# A minibinder against a NIPSNAP domain-containing protein

The target is a NIPSNAP domain-containing protein from Gammaproteobacteria, possibly just one domain of it: MIDELREYQFTTQAWEKYWGLFESLCLPIRGDEYGKLQGMWQERVGDKVTFRHIWRYDSLDERARLRGELIKVDAWRESFLPQAAPQVSKQFLQVLTPKLETNLDSLAPVRYLHVYRCPTGKAGAVIQQISTAIAQERVQVCGLWATEFSDPNQVVVMGPNAEAPPVDIQSSLVIETRTLKPLGIQAA

The starting binder has 63 residues and three helices: MKELIEMLKKLIANYKSMSPEEFKALLKILFDAEDAIEDNGDEIDDDDKEELEDIIRDFWNMF

The two are predicted to dock like this:
């Protein structure tokens, strides 16, 4: 089981167009048939909007099969893609392994993204320490992921609190925290 | 085949500046290329076929 994190960047005007198309076309076309949606969030910094959305697949092979089927859907290829794809300034795709059982409901309280930039070989220790803190109820975390690609030294955490879960490793660790605004069904 | 590959590389490199109608035309070219591989793949040079398949797959992954 894998989670694909898709990060798209937009200007404000392009974002307004893109989100309208995503909500009215992308979501109804995909449903739960082309990966399982885990969440959708925006981050705004000045005129730059970053749209983050996570889709779950049973495997990378199943993802490849389902995306091959998606491109054959008439509404996707003729209505959604031609209007939506040109709006995206940049895109980054990441393959994550979930370390918690998550779904749309369990990720609804997410308000912050914490990305741990670990020293080489230390991502496992960071994941273990955060998992232990969760099990001991010392921190509130909605999502915890290892990163398979492109940076295996990255650990991804999503939760309701601005404070990243503390870890005890060598001083070269950098934690980047971003504010996330939930979108669509998770915003309710 | 090599001419198709080079044309696709150029079109894909510039897709963000395309109108919706131009993008639909690019999609048609990609679908026609997939059909040609499926219908006549044994007649295509193995290296060219693999390169074309990679270009198509990588493009679909962006969306």
């Amino acid at each position: 089981m894998i989670d694909e994190l898709r990060e798209y960047q937009f200007t404000t005007q392009a974002w307004e167009k893109y989100w309208g198309l995503f909500e009215s076309l992308c979501l109804p076309i995909r449903g739960d048939e082309y990966g399982k949606l885990q969440g959708m969030w925006q981050e705004r910094v000045g005129d730059k909007v970053t749209f983050r959305h996570i889709w779950r697949y049973d495997s990378l092979d199943e993802r490849a099969r389902l995306r091959g089927e998606l491109i054959k859907v008439d509404a996707w290829r003729e209505s959604f893609l031609p209007q939506a794809a040109p709006q995206v300034s940049k895109q980054f795709l990441q393959v994550l392994t979930p370390k918690l059982e998550t779904n749309l409901d369990s990720l609804a309280p997410v308000r912050y993204l914490h990305v741990y930039r670990c020293p080489t070989g230390k991502a496992g220790a960071v994941i273990q320490q955060i998992s232990t803190a969760i099990a001991q109820e010392r921190v509130q975390v909605c999502g915890l992921w290892a990163t398979e690609f492109s940076d295996p030294n990255q650990v991804v955490v999503m939760g309701p609190n601005a404070e990243a879960p503390p870890v005890d490793i060598q001083s070269s660790l950098v934690i980047e925290t971003r504010t996330l605004k939930p979108l669509g069904i998770q915003a309710a | 085949m090599k001419e198709l590959i080079e044309m696709l590389k150029k079109l894909i490199a510039n897709y963000k500046s395309m109108s919706p109608e131009e993008f639909k035309a690019l999609l048609k070219i990609l679908f026609d290329a997939e059909d040609a591989i499926e219908d006549n793949g044994d007649e295509i040079d193995d290296d060219d076929k693999e390169e074309l398949e990679d270009i198509i797959r990588d493009f679909w992954n962006m969306f």

The target site combines a largely helical stretch from R63 to P86, the loop residue V88, and the strand residues R6, Y8, S89, Q91 and L93. Every structure and outcome here comes from computation, with no assay behind it.

All swaps are in the binder. Each variant is built on the running best and compared with it. At first this is the starting design, which has no reliable placement on the target.

## The binder's C-terminus and helices 1 and 2

The first variant combines F23W in helix 2 with M62Y and F63Q at the C-terminus. Without a placement, the old residues have no known partners. The takeaway is that predicted binding holds steady. The variant cannot be placed either, and the start remains the running best.

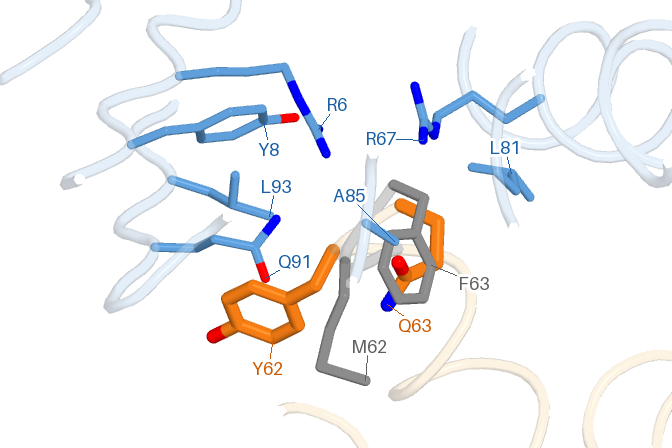
F63Q and M62Y are shown with target residues including R6, Y8 and Q91, with old side chains gray, new ones orange and the target's residues blue. Each close-up shows one of several predicted models, with close polar atoms joined by dashes; a bond that most other predictions lack is treated as absent in the text.

Next come F23I, N61Y, M62T and F63D, again at positions with no assignable contacts. This is predicted to be a worse binder, and it is dropped. Its position on the target is also uncertain, so no contact explains the decline.

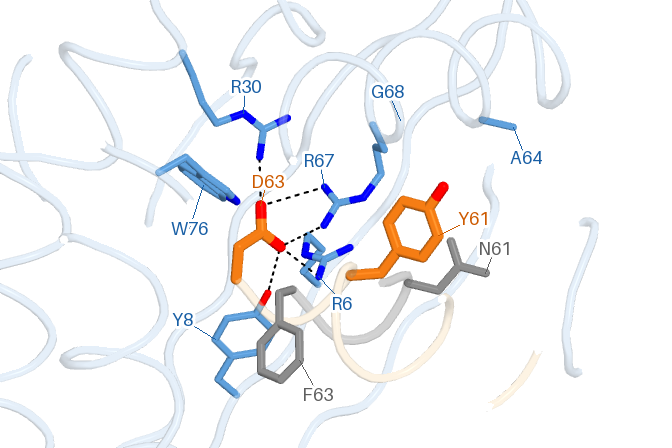
F63D and N61Y are shown with target residues including R6, Y8 and R67.

L27W and F31W enlarge two hydrophobic residues in helix 2, while F63V shrinks the last residue; none has a known partner yet. Swapping these in is expected to leave a weaker binder. No dependable pose emerges to say why, and the start is kept.

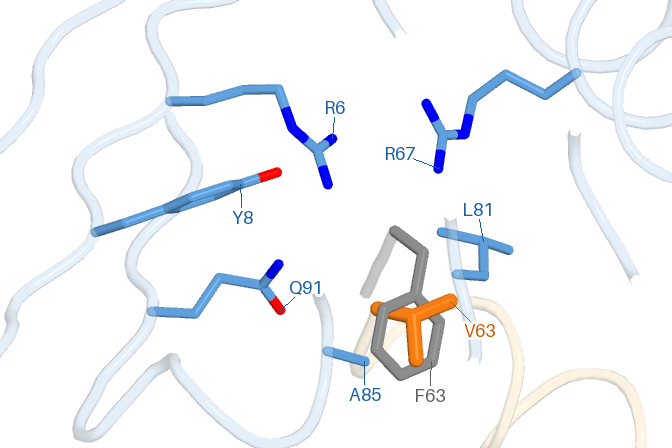
F63V is shown with target residues including R67, L81 and A85.

K16L, P20I, W60I and F63D touch all three helices and the tail of the still unplaced binder. After these swaps, it is predicted to bind more loosely. The model again offers no trustworthy interface, and the swaps are discarded.

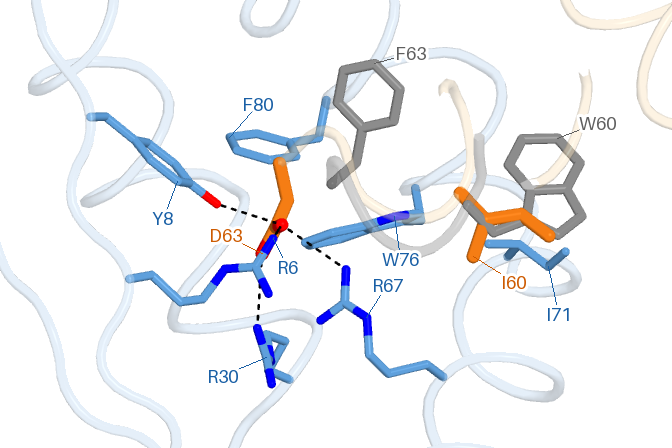
F63D and W60I are shown with target residues including R67, I71 and W76.

The next variant pairs Y15W in helix 1 with W60I and M62Q in helix 3, where the old contacts are likewise unknown. The set is predicted to strengthen binding, and it becomes the running best.

Now there is a pose to read. W15 rests on target A85 and P86, and I60 on target I71. Q62 lies against target Q91 and hydrogen bonds to it, while its backbone bonds to target R6 and Y8. Nonpolar groups on the helical patch and an amide at the strands look like a sensible match. No one swap can take the credit, and W60I also appeared in the previous, poorer variant.

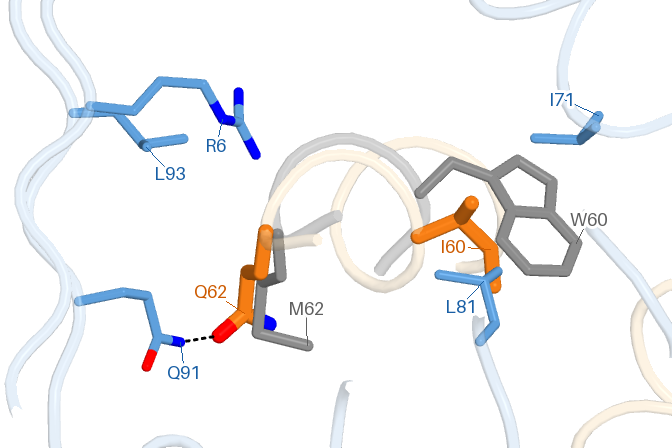
M62Q and W60I are shown with target residues including R6, I71 and Q91.

## The patch around target P82 and its neighbors

P20Q alone replaces a proline near the start of helix 2 that has no consistent target contact. The prediction is strongly affinity-enhancing, and the swap is carried forward. Q20 only grazes target P82 and Q83, which hardly explains so large a gain. Removing proline's rigid ring may let this end of the helix settle better against the target.

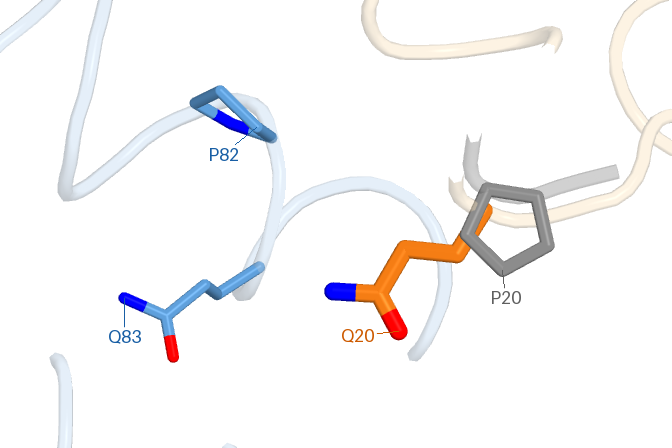
P20Q is shown with target P82 and Q83.

K16W, F23M and Q62M come next. K16 hydrogen bonds to the backbone of target V88 and S89, F23 covers target P82, A85 and P86, and Q62 bonds to target R6, Y8 and Q91. Here the takeaway is that predicted binding deteriorates sharply, so the running best stands.

W16 finds no lasting partner, M23 reaches only target P86, and M62 still touches target Q91 but makes no hydrogen bonds. W15 also leaves target A85, although Q20 gains target P86. Losing both aromatic coverage and polar bonds plausibly explains the fall, but their shares cannot be separated.

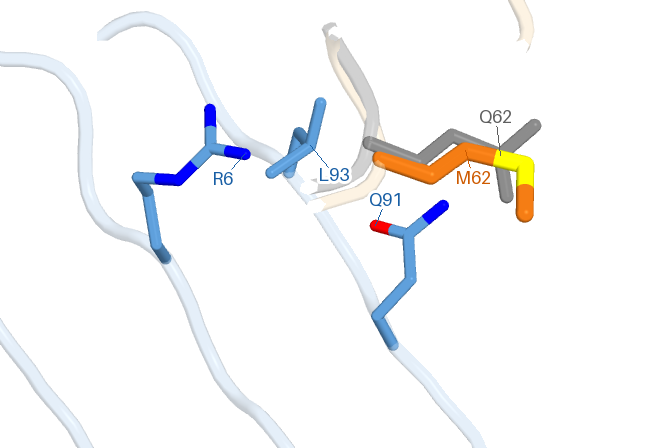
Q62M is shown with target R6, Q91 and L93.

F23Y adds a hydroxyl to the ring on the target's P82 patch, F31A removes a ring lying against target R77, and Q62N shortens the amide that bonds to target Q91. This is modelled as a much worse binder, and it is set aside. The pose becomes unreliable. Perhaps the hydroxyl suits the nonpolar patch poorly or asparagine falls short, but no contacts are available to check either idea.

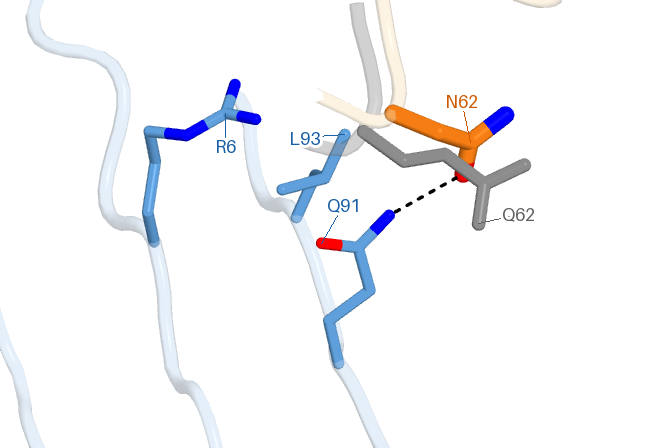
Q62N is shown with target R6, Q91 and L93.

F23G removes the side chain on that same patch, E38N neutralizes a salt bridge partner of target K72, and I60V trims a residue touching target I71 and L81. Swapping these in is expected to leave a far weaker binder, and none is kept.

G23 and N38 lose their hold on the target, and V60 retains only target I71. New contacts from Q20 to target P86 and from the N61 backbone to target R67 do not compensate. The likely cost is lost packing and charge pairing, perhaps along with glycine's tendency to loosen a helix.

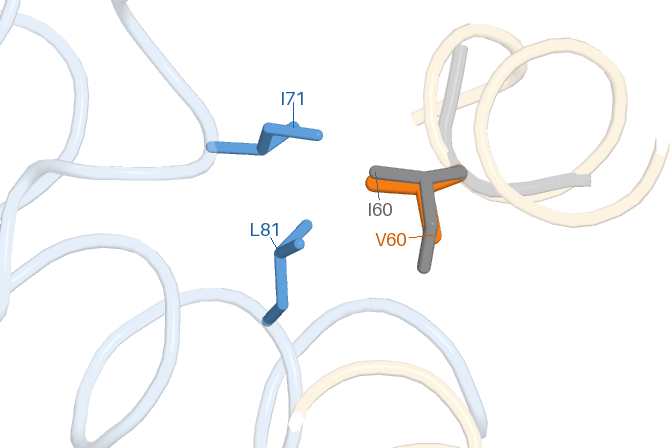
I60V is shown with target I71 and L81.

## The target's basic residues and the binder's periphery

F31A returns, now with E34Q and N61D. F31 lies on target R77 and E34 on target I71. N61 touches and hydrogen bonds to target R67, with its backbone bonded to target R6. After these swaps the binder is predicted to bind more tightly, and this is the new running best.

D61 keeps the backbone bond and forms salt bridges with target R63 and R67, an attractive explanation since a carboxylate complements two arginines. Q34 moves onto target G68 and K72, while A31 just brushes target I71 and R77. Helix 2 also rearranges: Q20 settles on target P82 and Q83, F23 trades target P86 for L81, L27 leaves target P82, and D35 loses a salt bridge to target R77. Evidently F31A is tolerable in this company.

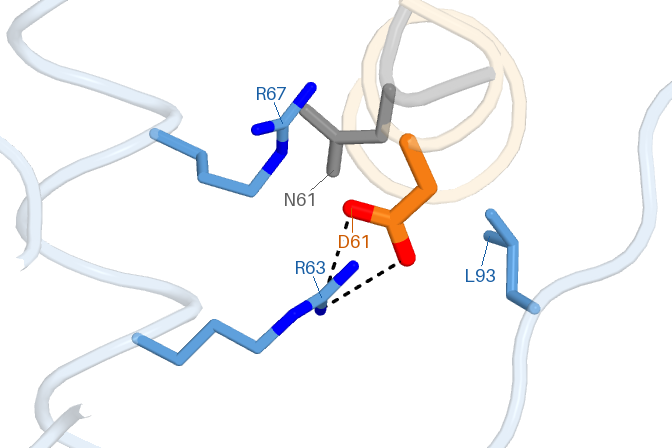
N61D is shown with target R63, R67 and L93.

A25G and L30A shrink two helix 2 residues that make no regular contact with the target. The pair is predicted to strengthen binding and is kept.

Neither new residue engages the target, so any effect is presumably indirect, perhaps a shift in helix packing. L27 regains target P82, A31 settles on target I71, and the Q62 backbone bonds to target Q91 in place of R6. Q20 lets go of target Q83.

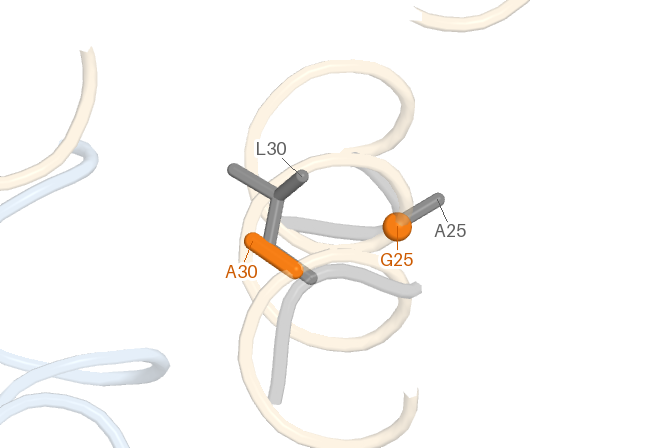
A25G and L30A are shown, with no target residue near enough to draw.

The next swaps are K16E, K28M, E38D and D61N. K16 bonds to the target V88 backbone, and K28 skims target R77. E38 pairs with target K72 but sits near the like-charged target E69, while D61 bridges target R63 and R67. The prediction is affinity-reducing, and the running best is unchanged.

N61 keeps its backbone bond but replaces the salt bridges with a hydrogen bond to target R63. E16 loses contact, and A31 leaves target I71. M28 packs against target R77, and D38 behaves much as E38 did. The lost charge at 61 is a reasonable suspect, consistent with the earlier gain, though neither variant isolates it.

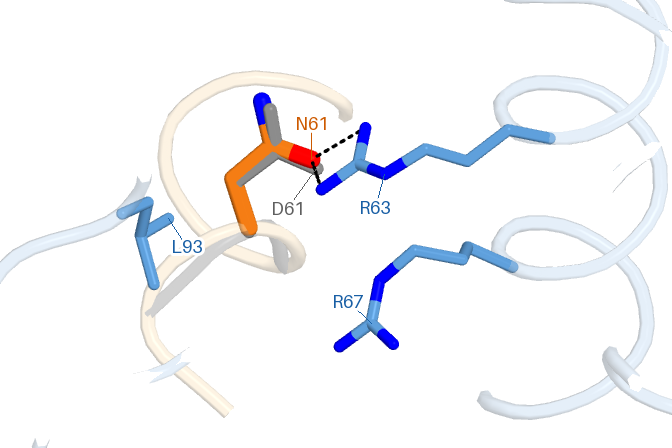
D61N is shown with target R63, R67 and L93.

E43Q in helix 2 and K49R in helix 3 change residues with no stable target partner. The takeaway is that computed binding stays about level. Both new side chains also remain out of contact, which probably explains the indifference, and neither is adopted.

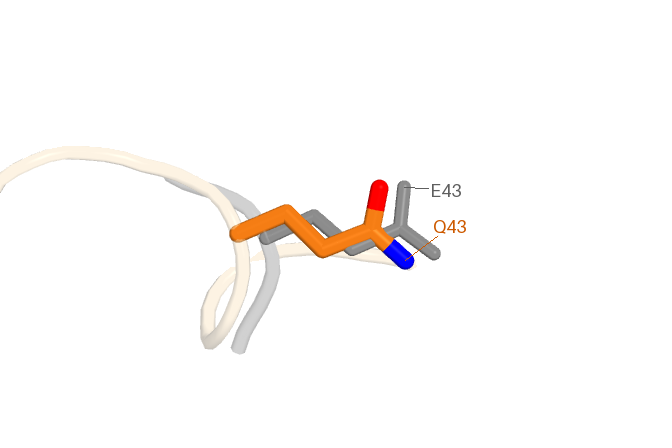
E43Q is shown, with no target residue near enough to draw.

E6Q in helix 1, E38D and D39K in helix 2, and I44M in the following loop arrive together. Only E38 engages the target, beside target K72 and E69. This is predicted to be a better binder, and it takes over as the running best.

D38 keeps both the salt bridge and the like-charged neighbor, and the other new residues stay clear. K28 now packs on target R77 and Q34 on target I71, while F23 leaves target L81. A small reseating of helix 2 or a less negative overall charge might help, but the contacts give no clear cause.

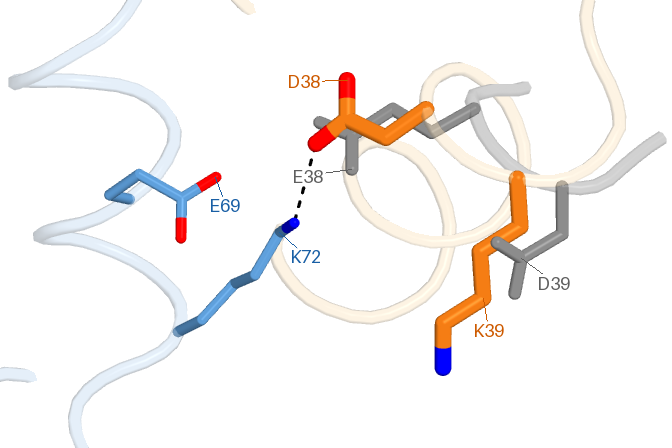
E38D and D39K are shown with target E69 and K72.

## The surface from target L81 to V88

W15V, L27Q and F63Q alter three hydrophobic contacts. W15 sits on target A85, L27 on target R77, L81 and P82, and F63 on target L81 and A85. Swapping these in is expected to leave a far weaker binder, and the variant is rejected. It can no longer be placed with confidence. Smaller or polar side chains probably cover this nonpolar surface too poorly.

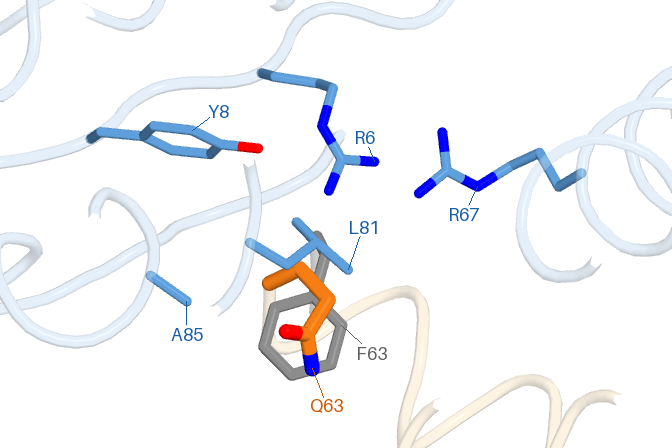
F63Q is shown, with the variant laid onto the earlier design's pose, among target residues including R67, L81 and A85.

K16M alone replaces the lysine that bonds to the target V88 backbone. After this swap, the binder is expected to bind about as before, so K16 stays. M16 lightly touches target P86 and V88, and W15 gains target P86. The hydrogen bond seems either minor or replaceable by packing, which suggests that its loss was not the main cost in the K16W and K16E variants.

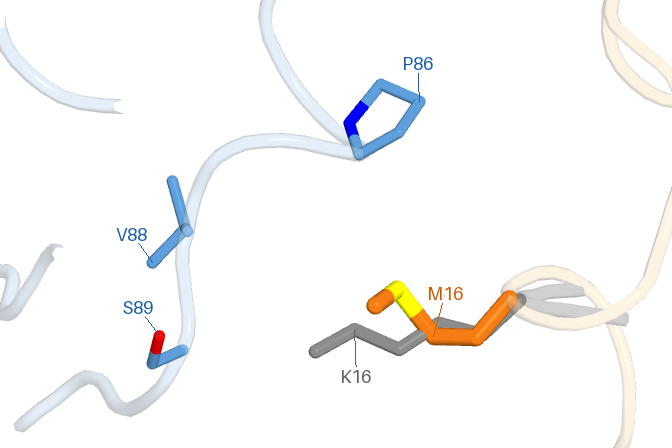
K16M is shown with target P86, V88 and S89.

## What this target wants from a binder

The overall best design carries E6Q, Y15W, P20Q, A25G, L30A, F31A, E34Q, E38D, D39K, I44M, W60I, N61D and M62Q. It has a confidently modelled interface and is predicted to bind far better than the start.

Its sequence is: MKELIQMLKKLIANWKSMSQEEFKGLLKIAADAQDAIDKNGDEMDDDDKEELEDIIRDFIDQF

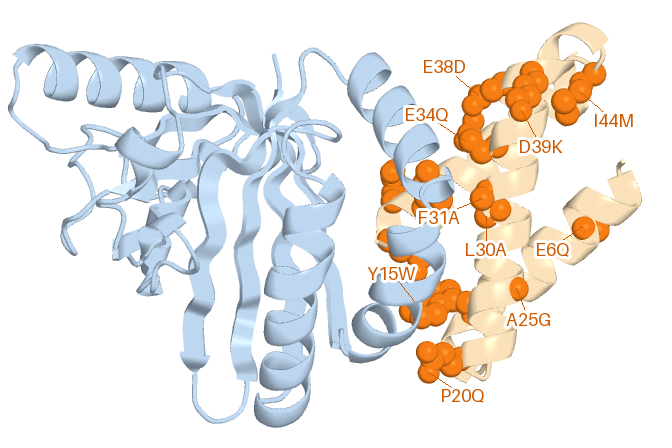
The final complex is shown with the target pale blue, the binder pale orange and side chains that differ from the start as orange spheres.

The predictions favor large hydrophobic side chains over target L81, P82 and A85, supplied by binder W15, F23, L27 and F63. Binder I60, A31 and Q34 enclose target I71. At binder position 20, glutamine is much preferred to proline, the clearest gain from a single swap.

Around this core, the predictions favor acids facing the target's basic residues: binder D61 toward target R63 and R67, and binder D35 and D38 toward target K72. At the target's strands, glutamine fares best among the residues tried at binder position 62, though only in combined swaps, and its final bond to target Q91 comes from the backbone. Binder position 16 accepts lysine or methionine.

The changes to avoid, judging from variants with several swaps, are shrinking the hydrophobic core residues or making them polar, and neutralizing the acids at binder positions 38 and 61. Positions outside the interface also deserve attention, since changing them can improve predicted binding without touching the target.